# Changing a nanobody against a Bacteroidota Fe2OG dioxygenase domain

The nanobody covered a patch of the target where a helix lay beside several strands and their connecting loops. Leucine and isoleucine side chains made much of this surface hydrophobic, while exposed backbone groups offered hydrogen bonds. The target was an Fe2OG dioxygenase domain-containing protein from Bacteroidota, and its sequence here may represent a single domain.

Target sequence: MKTVPFTTELLEIKKKIEIITKIEFNSCLLNLYRDGKDSNGWHADDEKELGLNPVIASISLGQERPFHLRNKKDKTLKHKMILEHGSLLLMKATTQHNWQHQIPKTRKPINKRINLTFRIIK

Starting nanobody (VHH): QVQLQESGGGLVQAGGSLRLSCAASGTINSLYNMGWYRQAPGKEREFVAAIHSIGVTNYADSVKGRFTISRDNAKNTVYLQMNSLKPEDTAVYYCAVGGLINLFRERYDYWGQGTQVTVSS

Predicted complex (target, then binder):
């Protein structure tokens, strides 16, 4: 996955997110999910370049996909939601330290999805 | 399934204060958005305030500095402290709970029945 320069459309989305969150982000990572075979396995976004307690803003565009959270220490603690077109997911550092998340695969015929992940890179 | 129960409305003189409460029963994920909307007679329902699961708050320009939204996650309750009330604040106030914020449209899955706030001059 690769950071991208801000286009006019990305700047408009970034401004909307910054107004809502009151956070100024300095990077955007784009991920394309072409169909149901494109997925994201269980992980956390706790890389060192994000700092110890990052706030991450994820915006979903296009095809809705399921999003699953599970607790790292107690796998029976789970949450599920649908990432609809235009939905904004805000995750704080306690989420990254204590929870993993995924977007599961599906064999259903579904459309493309783009995820934009706004972060503060140190 | 979520049910919302609002309280705290009433009649108050201009310049006065009221505190609205909205208790949510059922499961509300800490990732959800909770908020208040209001509707005056003959007008469309309008946004008042929202508080996100991460504690970030947003207010309509007409209420900034006068209203404060807060939440008690242990009680699944959201509060709206309304100070310096004006007659134009007269409306039915609705509590709303939804999934994630949507940048392109307002979408809330559950709404309360509303509580009347009347501000007399």
């Amino acid at each position: 996955m690769k950071t991208v320069p801000f286009t006019t459309e990305l700047l408009e989305i970034k401004k909307k997110i910054e107004i809502i969150t009151k956070i100024e982000f300095n990077s955007c990572l784009l991920n394309l999910y072409r169909d149901g075979k494109d997925s994201n396995g269980w992980h956390a976004d706790d890389e060192k370049e994000l700092g110890l307690n990052p706030v991450i803003a994820s915006i979903s565009l296009g095809q809705e996909r399921p999003f699953h959270l599970r607790n790292k220490k107690d796998k029976t603690l789970k949450h599920k939601m649908i990432l609809e077109h235009g939905s904004l997911l805000l995750m704080k550092a306690t989420t990254q330290h204590n929870w993993q998340h995924q977007i599961p695969k599906t064999r259903k015929p579904i459309n493309k999805r783009i995820n934009l992940t706004f972060r503060i890179i140190k | 399934q979520v049910q919302l129960q609002e309280s705290g409305g009433g009649l108050v003189q201009a310049g006065g204060s009221l505190r609205l409460s909205c208790a949510a029963s059922g499961t509300i994920n800490s990732l959800y958005n909770m908020g208040w909307y209001r509707q005056a007679p003959g007008k469309e329902r309008e946004f008042v305030a929202a508080i996100h699961s991460i504690g970030v708050t947003n207010y309509a320009d007409s209420v900034k500095g006068r209203f404060t939204i807060s939440r008690d996650n242990a009680k699944n309750t959201v509060y709206l402290q309304m100070n310096s009330l004006k007659p134009e604040d007269t409306a039915v106030y609705y509590c709303a709970v939804g999934g994630l914020i949507n940048l392109f449209r307002e979408r809330y899955d559950y709404w309360g029945q509303g509580t009347q706030v009347t501000v007399s001059s």

All structures and binding effects described here were computed, and none was measured. Residues are numbered sequentially along each chain, without an antibody numbering scheme, and CDR1, CDR2 and CDR3 are the nanobody's binding loops. Each mutant was made from, and compared with, the best design up to that point, called the baseline.

## 1. p.Asn58Tyr and p.Arg107Lys

The mutant carrying p.Asn58Tyr and p.Arg107Lys ranked worse than the starting design. In CDR2, Asn58 had rested against target Ile20 and hydrogen-bonded to its backbone, while Arg107 in CDR3 had only grazed target Glu84. The mutant could not be placed reliably on the target, so its contacts were unknown, and neither change could be blamed alone.

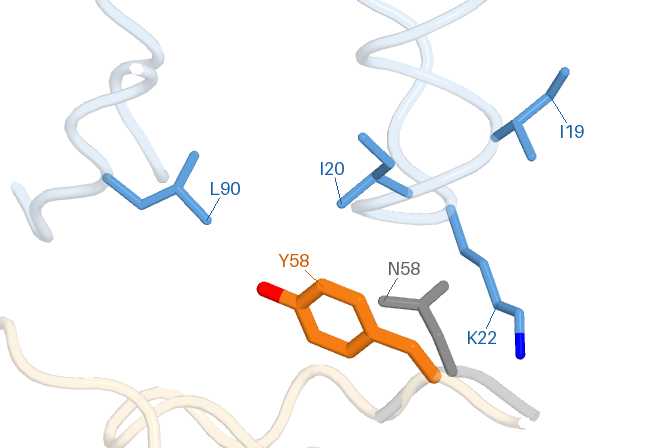
The p.Asn58Tyr change near target Ile19, Ile20, Lys22 and Leu90, with the old side chain gray, the new one orange and target residues blue. Throughout, dashed lines are the polar contacts of just the one model drawn; some don't hold up in repeat predictions, and the text doesn't count them.

## 2. p.Arg107Tyr

On its own, p.Arg107Tyr was predicted to impair binding severely. Arginine's faint contact with target Glu84 did not explain so large an effect, and no dependable pose emerged for tyrosine. A flexible, positive side chain may have suited that acidic neighbor better than a bulky ring, or tyrosine may have disturbed CDR3 itself.

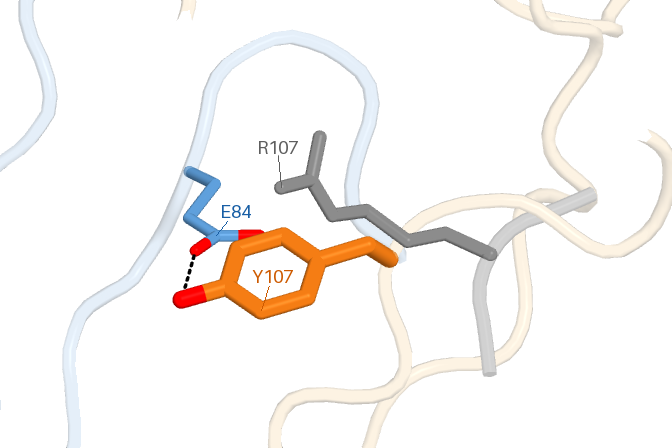
The p.Arg107Tyr change beside target Glu84.

## 3. p.Leu100Phe and p.Ile101Gln

Together, p.Leu100Phe and p.Ile101Gln ranked worse. In CDR3, Leu100 had nestled against target Met81, Ser87, Leu88 and Leu89. Ile101 had touched target Ile20 and formed a backbone-to-backbone hydrogen bond with target Leu88. The mutant's position was uncertain, but either crowding by the larger phenylalanine or a polar glutamine in hydrophobic surroundings could have been responsible.

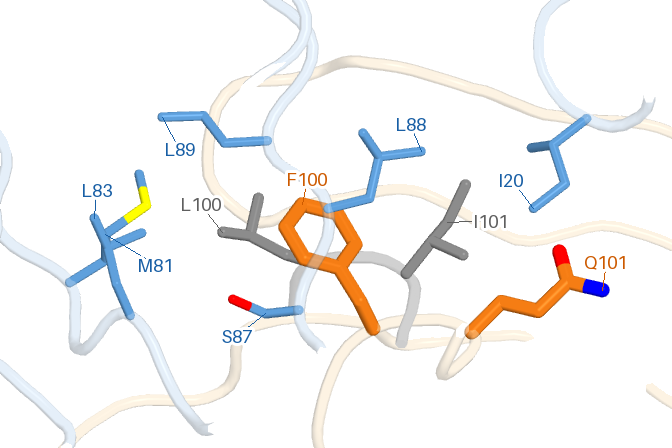
The p.Leu100Phe and p.Ile101Gln changes among target Ile20, Met81, Leu83, Ser87, Leu88 and Leu89.

## 4. p.Thr57Glu and p.Phe104Thr

With p.Thr57Glu and p.Phe104Thr, the design ranked far worse. Thr57 in CDR2 had used its backbone to hydrogen-bond to target Lys22, and Phe104 in CDR3 had lain against target Leu61, His85 and Gly86. Threonine cannot cover the area of a phenyl ring, so lost packing was plausible. Without a reliable pose or separate mutants, however, the glutamate remained a suspect too.

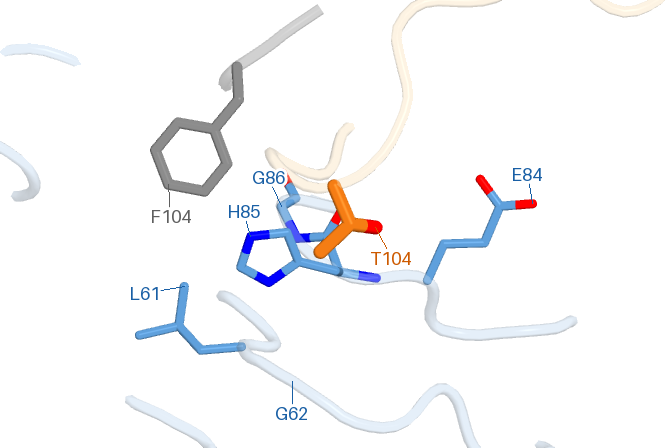
The p.Phe104Thr change, overlaid on the baseline's pose, with target Leu61, Gly62, Glu84, His85 and Gly86.

## 5. p.Asn58Thr

The single change p.Asn58Thr was predicted to impair binding. No trustworthy model showed what replaced the hydrogen bond from Asn58 to the backbone of target Ile20. Threonine is also polar, but shorter and branched, which suggested that the reach and geometry of the amide mattered more than polarity alone.

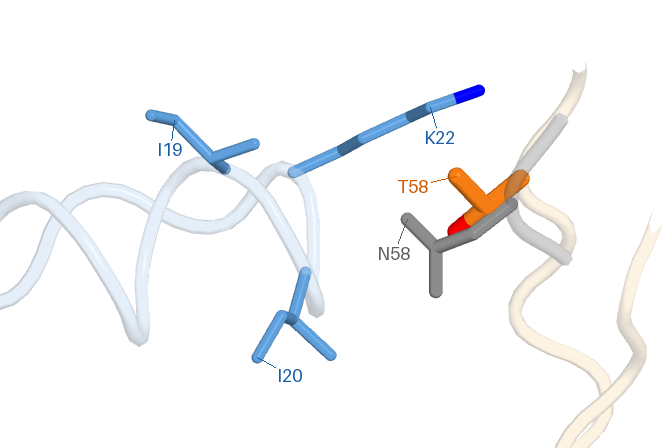
The p.Asn58Thr change near target Ile19, Ile20 and Lys22.

## 6. p.Val56Met and p.Ile101Tyr

Combining p.Val56Met with p.Ile101Tyr gave a mutant that ranked worse. Both original residues had leaned on the target's helix, Val56 of CDR2 on Thr21 and Ile101 of CDR3 on Ile20. The larger replacements may have lacked room there, although the pose was too uncertain to show a clash.

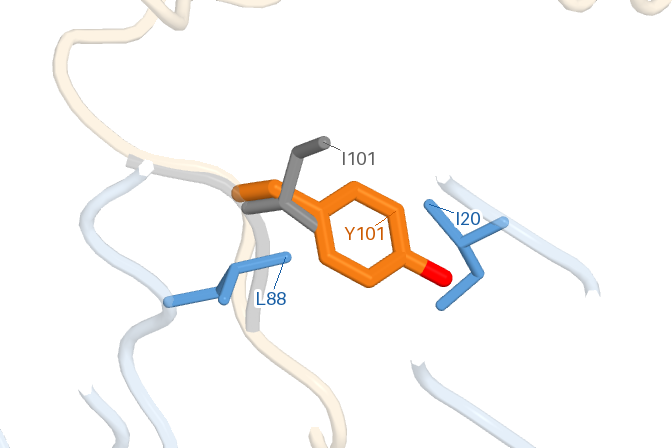
The p.Ile101Tyr change with target Ile20 and Leu88.

## 7. p.Phe104Tyr and p.Arg107Gly

The pair p.Phe104Tyr and p.Arg107Gly was predicted to impair binding. One change added a hydroxyl to the ring that had met target Leu61, His85 and Gly86, and the other removed the side chain near target Glu84. The new contacts could not be established. This mutant suffered less than p.Arg107Tyr, hinting that lost charge was not the whole explanation for mutant 2.

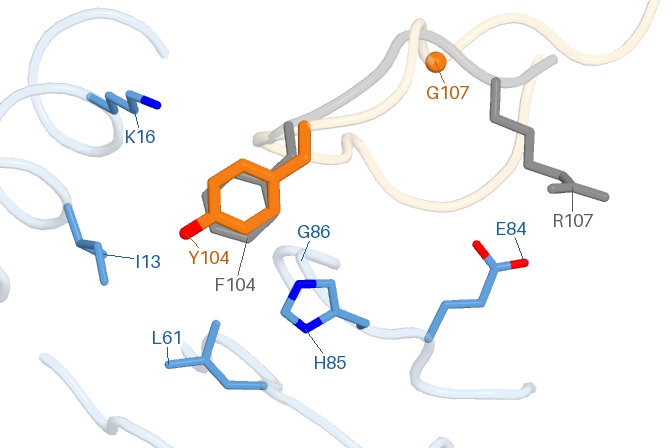
The p.Phe104Tyr and p.Arg107Gly changes with target Ile13, Lys16, Leu61, Glu84, His85 and Gly86.

## 8. p.Ile101Val and p.Arg105Thr

A mutant with p.Ile101Val and p.Arg105Thr ranked worse. Valine shortened the side chain that had touched target Ile20, and threonine removed a positive CDR3 residue that had brushed target Glu84. Reduced packing or reduced charge attraction could have contributed, but the mutant had no convincing pose to examine.

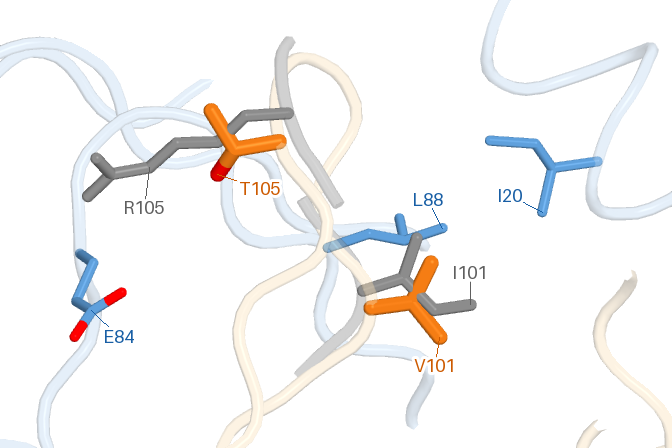
The p.Ile101Val and p.Arg105Thr changes with target Ile20, Glu84 and Leu88.

## 9. p.His52Ile and p.Asn58Trp

Introducing p.His52Ile and p.Asn58Trp was predicted to impair binding, so the starting design remained the baseline. His52 in CDR2 had contacted target Leu90, and Asn58 had bonded to the backbone of target Ile20. Where their replacements sat was unresolved. The result agreed with a preference for asparagine at binder position 58, without clearing the isoleucine of blame.

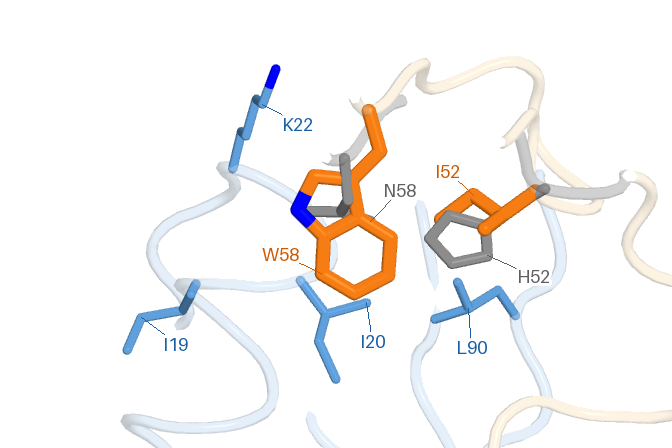
The p.His52Ile and p.Asn58Trp changes near target Ile19, Ile20, Lys22 and Leu90.

## 10. p.Ser53Asn and p.Gly98Ser

The mutant carrying p.Ser53Asn and p.Gly98Ser ranked better and became the baseline. Neither original residue had made a consistent target contact, and Ser98 in CDR3 still made none. Asn53 in CDR2, however, hydrogen-bonded to the backbone of target Leu90, plausibly because its amide reached farther than serine's hydroxyl.

Elsewhere, binder Leu31, Ile54 and Val56 gained contacts with target Leu89, Thr21 and Lys22, respectively, while binder Leu100 lost its contact with target Leu88. The new hydrogen bond was an attractive explanation, but an effect of Ser98 on loop shape could not be excluded.

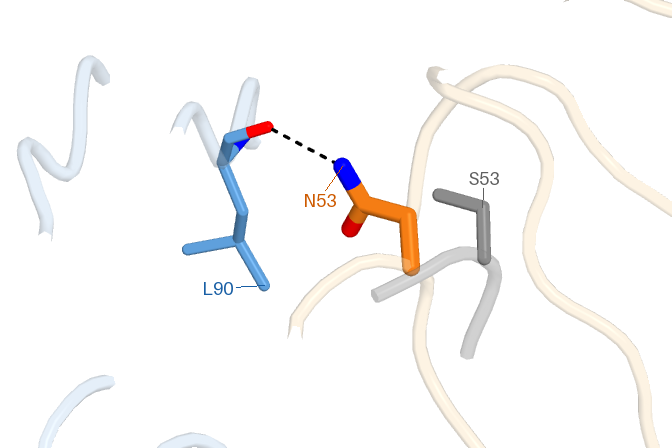
The p.Ser53Asn change beside target Leu90.

## 11. p.Ile101Val

Made alone, p.Ile101Val ranked far worse than the new baseline. Ile101 had fitted against target Ile20 and Leu88 while pairing with the latter's backbone, whereas the valine mutant had no reliable placement. Valine keeps the same backbone groups and is only one carbon smaller, so the full reach of isoleucine appeared important where the target's helix met its strand.

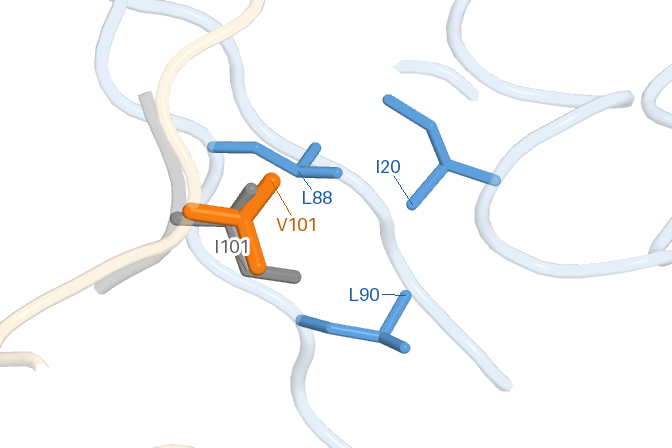
The p.Ile101Val change among target Ile20, Leu88 and Leu90.

## 12. p.His52Tyr

The single change p.His52Tyr was predicted to improve binding and was carried forward. In the baseline from mutant 10, His52 had rested on target Ile20, but tyrosine spanned both Ile20 and Leu90. Its larger ring probably covered this hydrophobic patch more fully. Binder Ile101 also gained contact with target Leu90, and binder Leu31 exchanged target Leu69 and Leu89 for Thr95.

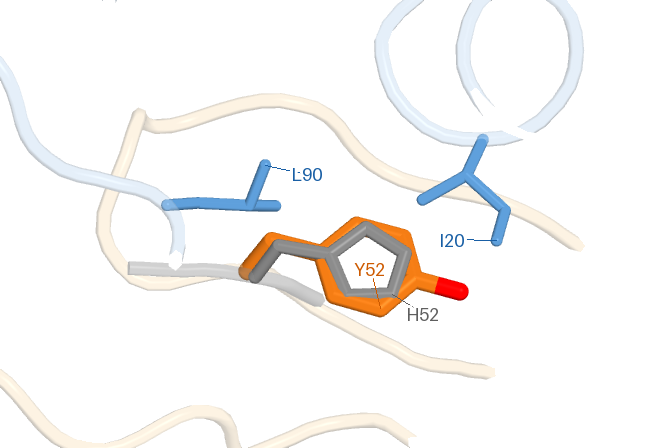
The p.His52Tyr change with target Ile20 and Leu90.

## 13. p.Ile54Pro and p.Arg107Tyr

Together, p.Ile54Pro and p.Arg107Tyr were predicted to impair binding greatly. Ile54 in CDR2 had contacted target Thr21, Val55, Leu90 and Lys92, and in this baseline Arg107 had formed a salt bridge with target Glu84. The mutant's interface could not be defined. Proline may have distorted CDR2, but p.Arg107Tyr had already been very costly alone, so proline's share was unknown.

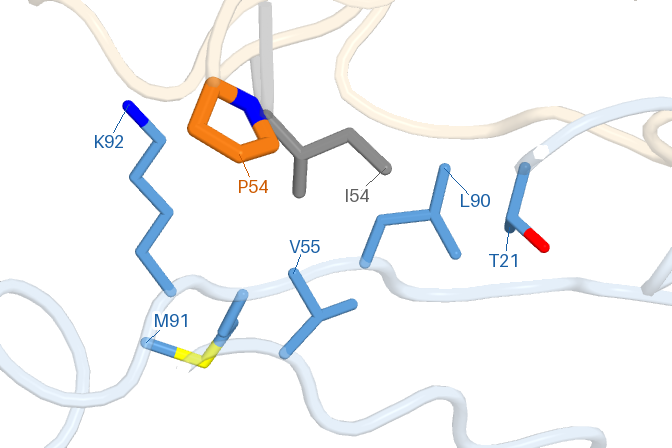
The p.Ile54Pro change, overlaid on the baseline's pose, with target Thr21, Val55, Leu90, Met91 and Lys92.

## 14. p.Leu31Phe and p.Phe104Tyr

With p.Leu31Phe and p.Phe104Tyr, the design ranked about the same, and neither change was kept. In CDR1, Phe31 retained leucine's contacts with target Thr95 and Trp99 but traded His79 for Leu69. Binder Tyr104 stayed on target His85 and Gly86 while losing Leu61, and binder Leu100 gained target Ser87. Both changes may have been tolerated, or a benefit from one may have offset a cost from the other.

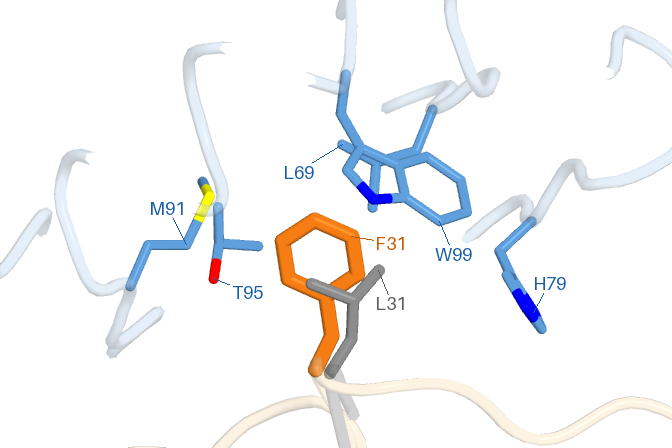
The p.Leu31Phe change among target Leu69, His79, Met91, Thr95 and Trp99.

## 15. p.Asn29His and p.Asn58Ile

The combination of p.Asn29His and p.Asn58Ile ranked far worse. Asn29 in CDR1 had touched and hydrogen-bonded to target His79, whereas histidine found no lasting partner. Binder Ile58 lay against target Thr21 and Lys22, but its nonpolar side chain could not replace asparagine's bond to the Ile20 backbone.

Other contacts shifted as well. Binder Val56 gained target Val55, Leu90 and Met91, binder Ile54 lost target Thr21 and Val55, and binder Leu31 lost target Thr95. The new packing apparently did not compensate for the lost hydrogen bonds and contacts.

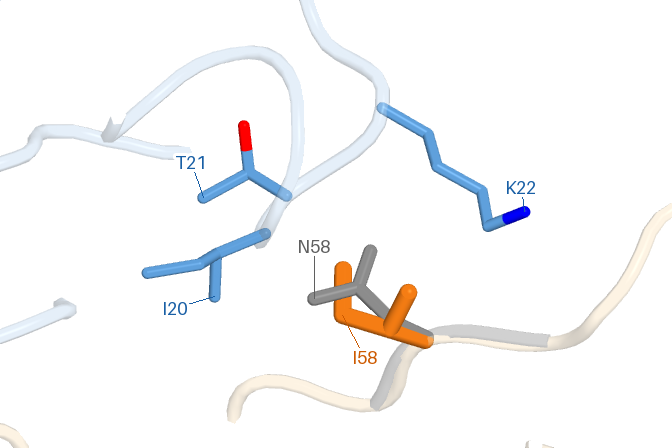
The p.Asn58Ile change near target Ile20, Thr21 and Lys22, with the baseline overlaid on the mutant's pose.

## 16. p.Val56Ser and p.Gly99Leu

The pair p.Val56Ser and p.Gly99Leu ranked better, and both changes were kept. Val56 had contacted target Thr21 and Lys22, while serine stayed on Thr21 and added a hydrogen bond to the Ile20 backbone. In CDR3, Gly99 had only skimmed target Met81 and Leu89, but leucine settled against His79 and Met81.

Binder Asn58 switched its hydrogen bonding from target Ile20 to the Ile19 backbone and to Lys22. Binder Thr57 lost its backbone bond to that lysine, and binder Asn29 lost its packing against target His79. The gain could have come from the rearranged polar network, the added hydrophobic coverage, or both.

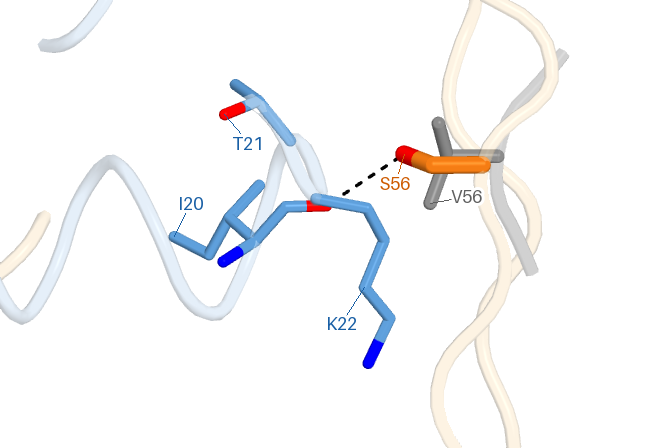
The p.Val56Ser change with target Ile20, Thr21 and Lys22.

## The resulting design

Mutant 16 was the best design overall and ranked far better than the start, with a confidently predicted interface. It carried p.His52Tyr, p.Ser53Asn, p.Val56Ser, p.Gly98Ser and p.Gly99Leu.

Final sequence: QVQLQESGGGLVQAGGSLRLSCAASGTINSLYNMGWYRQAPGKEREFVAAIYNIGSTNYADSVKGRFTISRDNAKNTVYLQMNSLKPEDTAVYYCAVSLLINLFRERYDYWGQGTQVTVSS

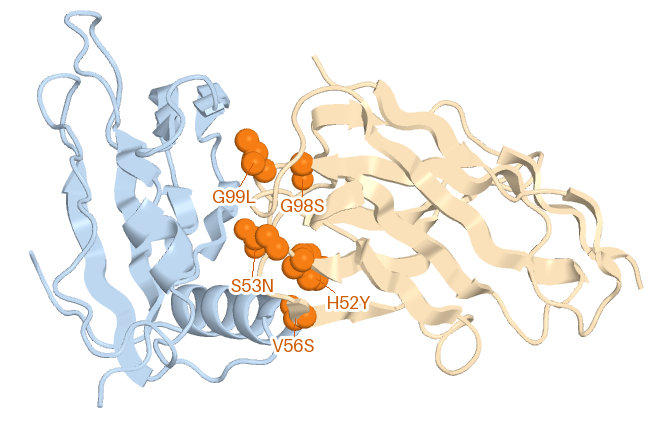
The whole final complex, with the target pale blue, the binder pale orange and side chains that differ from the start as orange spheres.

## What this target wanted from a binder

The predictions favored a largely hydrophobic CDR3 stretch held by backbone hydrogen bonds, from binder Ile101 to target Leu88 and from binder Leu103 to target Gly86. Binder Leu99 and Leu100 covered target Met81, Asn102 bonded to the target's His85 backbone, and an aromatic ring at position 104 lay over the same loop. Binder Arg105 and Arg107 supplied positive charges for target Glu84.

In CDR2, the favored arrangement put tyrosine at 52 and isoleucine at 54 against target Leu90, with small polar residues (Asn53, Ser56 and Asn58) reaching the target's backbone. CDR1 contributed Asn29 as a hydrogen-bond partner for target His79 and hydrophobic Leu31 against target Thr95 and Trp99. Of the retained changes, only p.His52Tyr was shown to help by itself.

The predictions argued most directly against valine at binder position 101, tyrosine at 107 and threonine at 58. Every mutant that replaced Asn58, Ile101 or Arg107 ranked worse, although most also carried another change, so even conservative substitutions at those positions called for caution.